# Minibinder variants against a Cohnella DUF1292 domain-containing protein

The target is a DUF1292 domain-containing protein from Cohnella.

Target sequence: MKVHIISAKMTHDEETGYVGQIQFEVEQHKQPYEVTIQSDNGRNNWSYALNFGSQSGSEEEIQAVDERLEEDDAFFEQFVIAANNSLKASD

Starting binder sequence: MSKKVRSMILALKVFKAVFEEYGDSEEVRGAQKFLERKIRRYKKEEPENAEKFDKIMTALKEYVREKQQ

All structures and binding effects described here are predicted by computation, and none has been measured.

## Contacts with the target's helix and central strands

Round 1 makes F34L in binder helix 2, and the modelled interaction is essentially unchanged. The phenylalanine rests against target L50, I62 and D66, whereas the leucine lies against E59. The aromatic ring appears dispensable, but the starting design remains the incumbent, the best design so far and the basis for the next mutation.

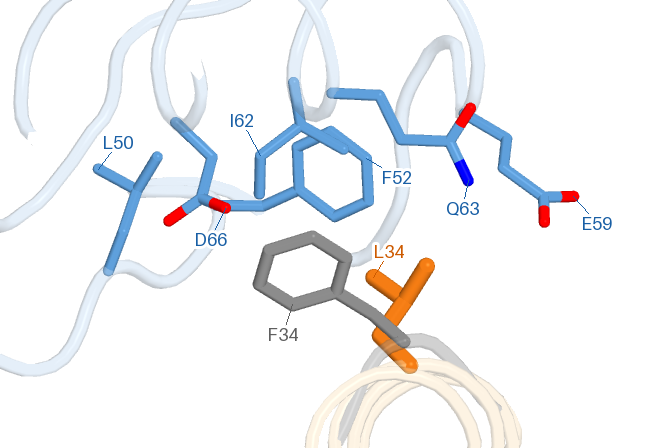
F34L beside target L50, E59, I62 and D66, with the old side chain in gray, the new one in orange and target residues in blue. Only one of the repeated predictions is pictured each time, with dashes for its possible hydrogen bonds; the description keeps to bonds found in a majority of the models.

In round 2, A11L in binder helix 1 is expected to hurt. The alanine only grazes target A49, while the leucine sits against it, and binder R37 gains a hydrogen bond to target Q63. These added contacts do not explain the decline, and A11 stays.

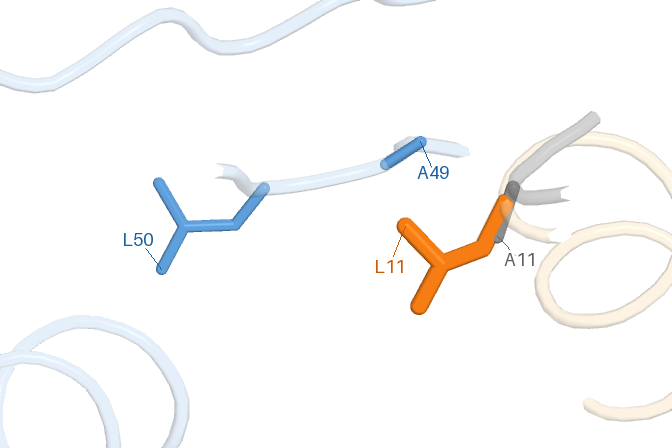
A11L with target A49 and L50.

Round 3 introduces L10H in helix 1, and the modelled interaction gets much weaker. The leucine nestles among target strand residues T36, Q38, Y48 and A49, whereas the histidine variant cannot be placed reliably on the target. A rigid, polar ring probably suits this site poorly, and L10 is kept.

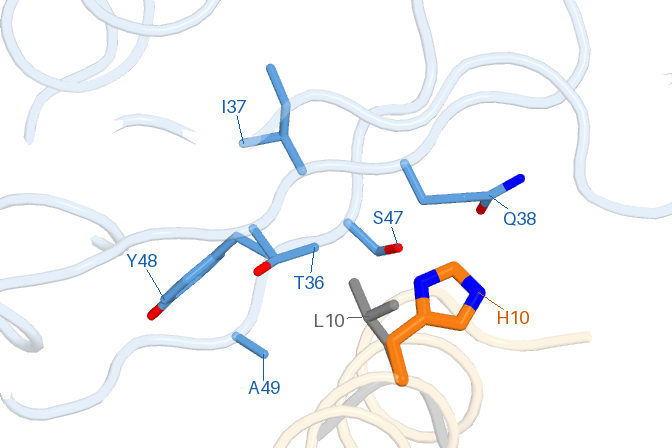
L10H laid onto the incumbent's pose, with target T36, Q38, Y48 and A49.

R6Y, the helix 1 mutation of round 4, is expected to hurt badly. The arginine forms hydrogen bonds with target Q38 and N45, including the N45 backbone. Tyrosine merely leans on Q38 and S47, and although binder K3 now meets target N45, this apparently cannot replace the lost bonds. R6 is retained.

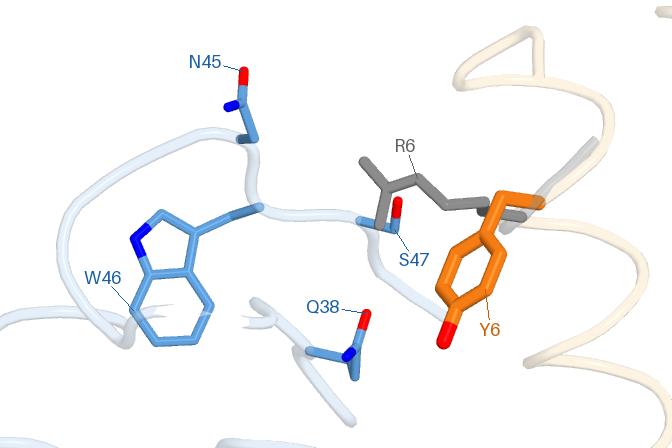
R6Y near target Q38, N45 and S47.

Round 5 tests K3V at the start of helix 1, with no appreciable change in the modelled interaction. Lysine and valine both only skim target N45, W46 and S47, so there seems to be little to lose in the exchange. The incumbent stands.

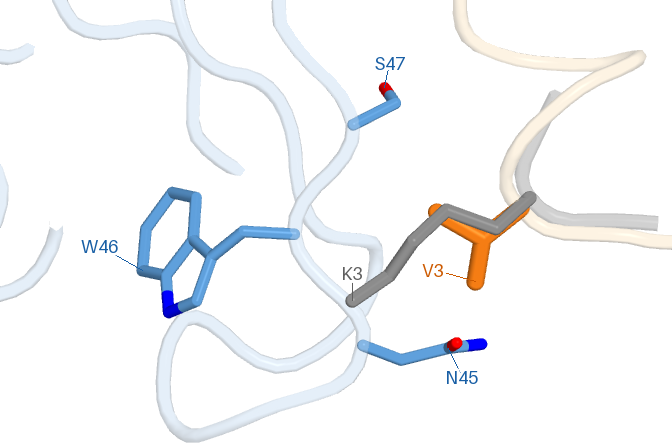
K3V alongside target N45, W46 and S47.

With K3H in round 6, the modelled interaction gets weaker. Histidine keeps just a glancing contact with target W46, while binder V14 gains one with target A49. Since valine is tolerated with similarly marginal contacts, the cause is unclear. The mutation is dropped.

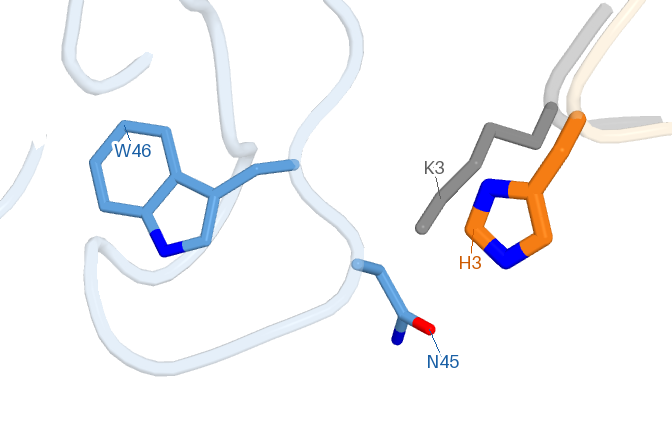
K3H next to target N45 and W46.

Round 7 makes L10R, which is expected to hurt severely and is not kept. As with histidine, no dependable bound arrangement emerges. Together the two variants suggest that the patch around target T36, Y48 and A49 needs a nonpolar partner and accommodates polar or charged groups poorly.

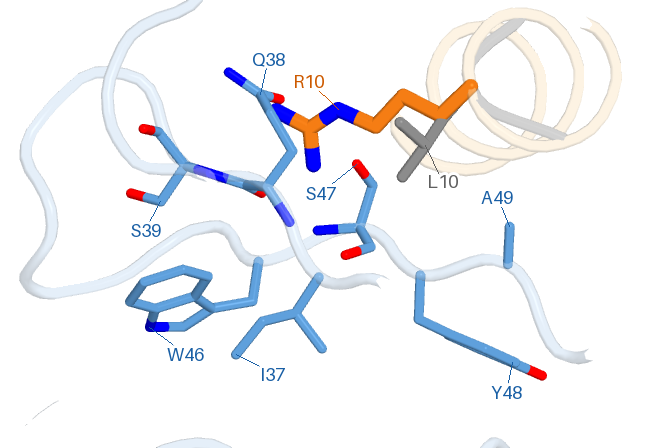
L10R superimposed on the incumbent's pose, with target I37, Q38, Y48 and A49.

In round 8, S7L in helix 1 makes the modelled interaction far weaker. Serine hydrogen-bonds to the backbone of target Y48, and with leucine the binder's placement becomes uncertain. Leucine lacks the hydroxyl and may also be too bulky so near the strand, two effects this variant cannot separate. S7 remains.

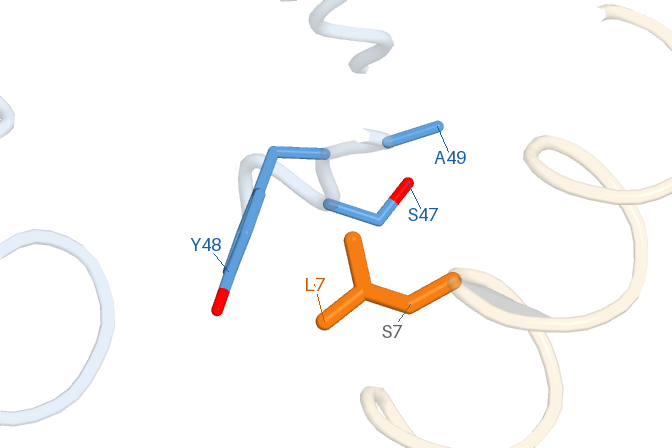
S7L overlaid on the incumbent's pose, with target S47, Y48 and A49.

## The target's strands and adjoining loops

Round 9 places V18R farther along helix 1, and the modelled interaction gets stronger. Valine has no persistent partner, but arginine forms a salt bridge with target E34, lies along N51 and hydrogen-bonds to the F52 backbone. Its length and charge probably let it reach polar groups that valine cannot. Binder R6, L10 and V14 also gain packing against target N45, I37 and A49, respectively, while binder F34 loses target L50. V18R joins the incumbent.

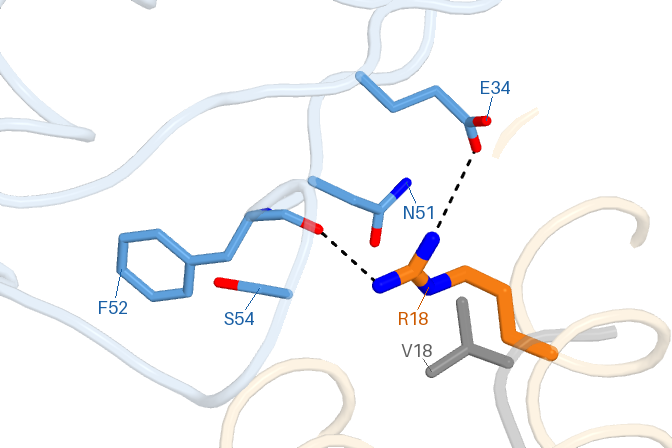
V18R with target E34, N51 and F52.

E26R in helix 2, tested in round 10, is expected neither to help nor to hurt. Glutamate just brushes target S56, and arginine finds no lasting contact. Charge seems to matter little at this peripheral position, and E26 stays.

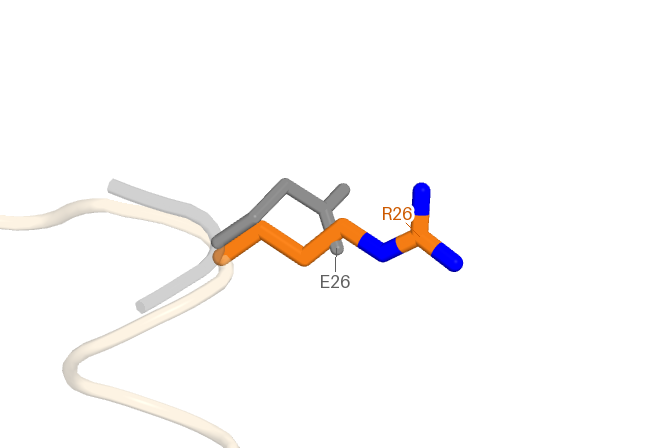
E26R, with no target residue close enough to be drawn.

Round 11 brings V14N to helix 1, and the modelled interaction weakens sharply. Valine's packing against target T36 and A49 gives way to a hydrogen bond with T36, and binder L10 loses target I37 and Q38. Binder R6 trades packing on target N45 for hydrogen bonds to Q38 and N45. The polar amide likely disturbs the nonpolar patch that V14 shares with L10, and V14 is kept.

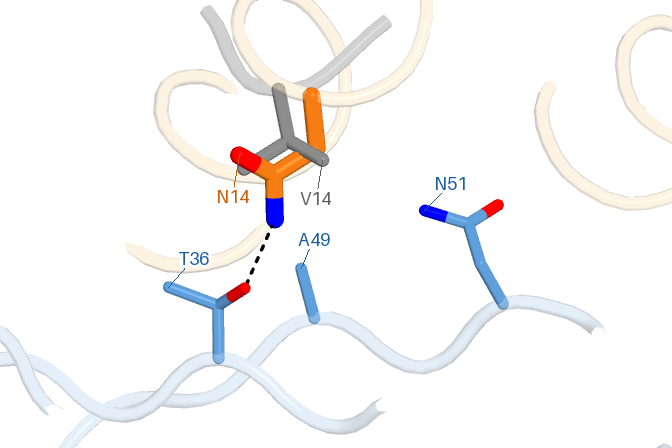
V14N among target T36, A49 and N51.

In round 12, K3R is expected to help. Where lysine only grazes target W46 and S47, arginine hydrogen-bonds to the W46 backbone and rests against Y48. Its long side chain and flat guanidinium group plausibly combine reach, hydrogen bonding and packing in a way that lysine, valine and histidine do not. The incumbent becomes K3R+V18R.

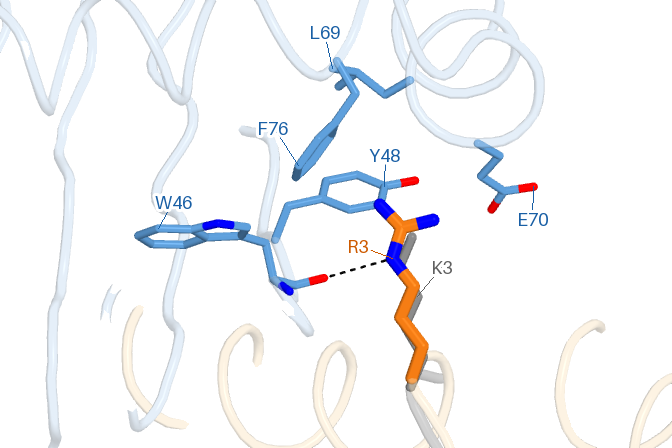
K3R with target W46, Y48, L69, E70 and F76.

Round 13 makes V14Q, and the modelled interaction gets much weaker. Glutamine still touches target T36 and adds a hydrogen bond to Q21, but gives up A49. Among other shifts, binder L10 loses target I37, and binder R3 loses its bond to the target W46 backbone. As with asparagine, a new hydrogen bond seems a poor exchange for valine's fit, so the incumbent holds.

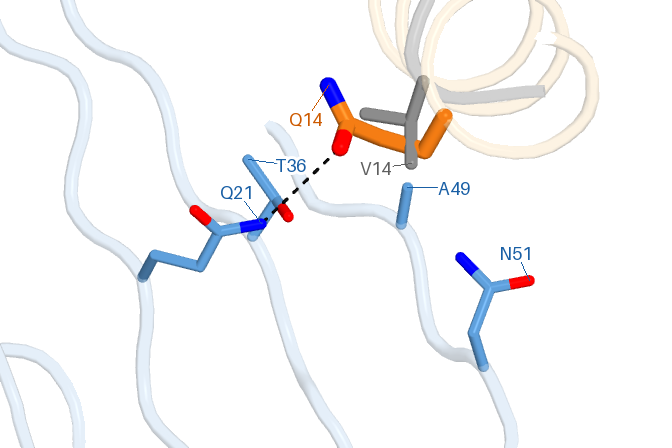
V14Q near target Q21, T36, A49 and N51.

R6L, in round 14, is expected to hurt greatly and is set aside. The incumbent's arginine lies against target N45 and bonds to its backbone, whereas leucine scarcely reaches S47. The bond from binder R3 to target W46 also disappears. Both leucine and tyrosine forfeit the N45 backbone bond, which points to it as an important anchor.

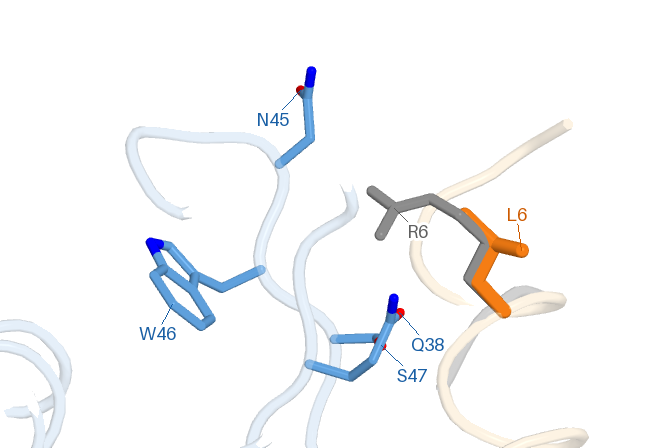
R6L beside target Q38, N45, W46 and S47.

Round 15 introduces E27L in helix 2, and the modelled interaction strengthens. Glutamate contacts only target Q55, while leucine spreads across loop residues S54, Q55 and S56. Binder R18 also gains a hydrogen bond to the target G53 backbone, and binder Y22 settles against target S54. Even a polar loop offers carbon surface, and covering it may seat the neighbouring side chains better. The incumbent is now K3R+V18R+E27L.

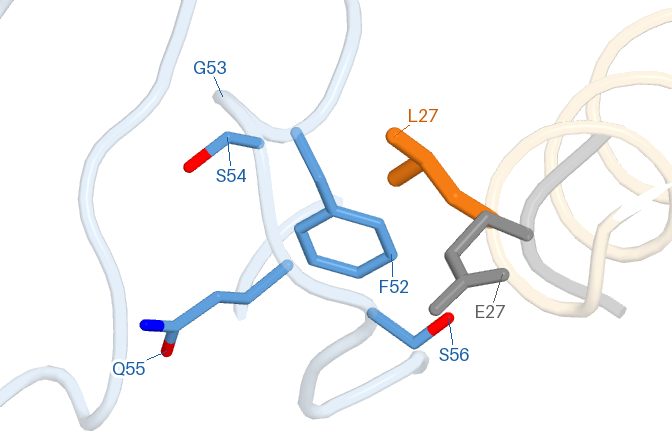
E27L along target F52, G53, S54, Q55 and S56.

## Contacts around target E59, T36 and S54

In round 16, R37K in helix 2 leaves the modelled interaction about level. Arginine forms a salt bridge with target E59, whereas lysine makes only faint contact with E59 and Q63. That bridge apparently contributes little, although R37 stays in the incumbent.

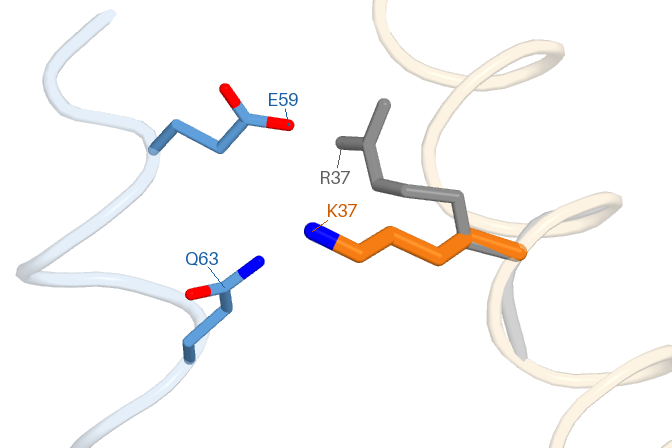
R37K with target E59 and Q63.

Round 17 tests V14M, which is expected to hurt. Methionine keeps target T36 but loses A49, and binder R6 and L10 lose packing against target N45 and I37, respectively. Helix 2 gains contacts with target L50, F52 and S56, evidently too little to compensate. The penalty is milder than for either amide, suggesting that nonpolar character and compact shape both matter. V14 is retained.

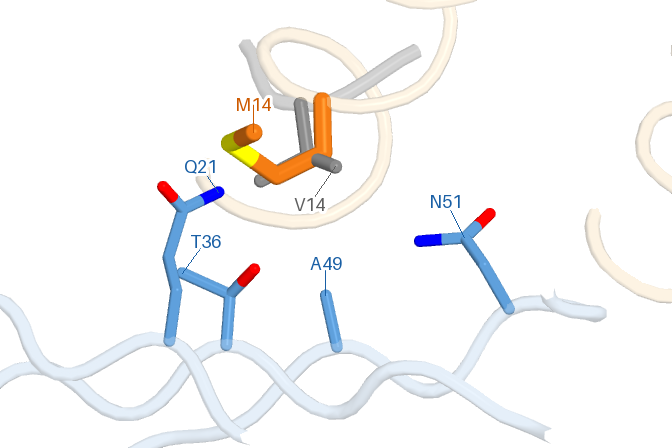
V14M among target Q21, T36, A49 and N51.

With Y22F in helix 1, round 18 produces no real change in the modelled interaction. Either ring rests against target S54, so the tyrosine hydroxyl appears unnecessary. The incumbent keeps Y22.

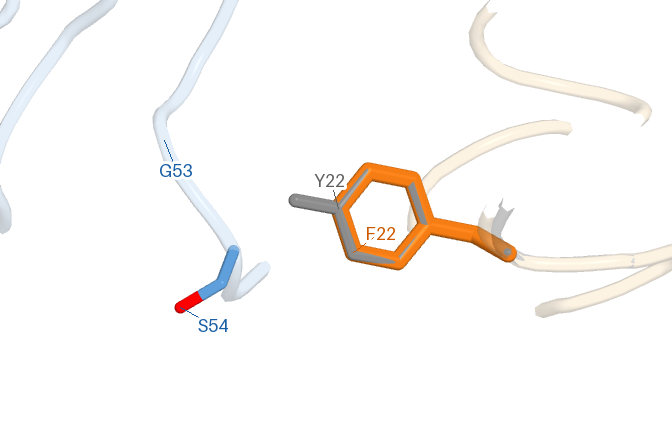
Y22F next to target G53 and S54.

## The whole interface

The best design in the series is K3R+V18R+E27L. Its modelled interaction is much stronger than that of the starting design, and its interface is predicted with confidence.

Final binder sequence: MSRKVRSMILALKVFKARFEEYGDSELVRGAQKFLERKIRRYKKEEPENAEKFDKIMTALKEYVREKQQ

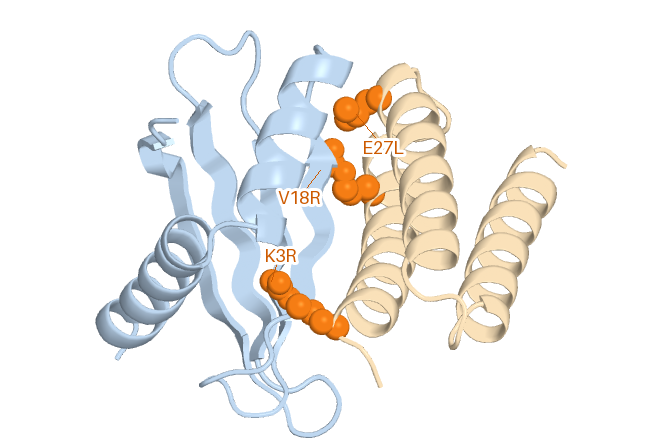
The whole final complex, with the target in pale blue, the binder in pale orange and the K3R+V18R+E27L side chains as orange spheres.

The predictions favor a binder whose first helix lays nonpolar side chains on the target's strands: leucine at position 10, over target T36, I37, Q38, Y48 and A49, and a compact valine at position 14, over T36 and A49. Around this patch they favor hydrogen bonds to the target backbone, from binder R3 to W46, R6 to N45, the small S7 to Y48, and R18 to F52 and G53. Binder R18 also pairs with target E34.

At the target's S54 to S56 loop, the predictions prefer leucine to glutamate at binder position 27 and accept tyrosine or phenylalanine at 22. Along the target's acidic helical face, binder position 34 tolerates leucine and 37 tolerates lysine. Binder K38, R41 and Y42 engage target D66 or E70, but their importance is untested.

The changes predicted to be most costly are polar or charged residues at binder position 10, amides at 14, and replacement of R6 or S7 by side chains that give up their backbone hydrogen bonds. Histidine at 3, leucine at 11 and methionine at 14 are also disfavored.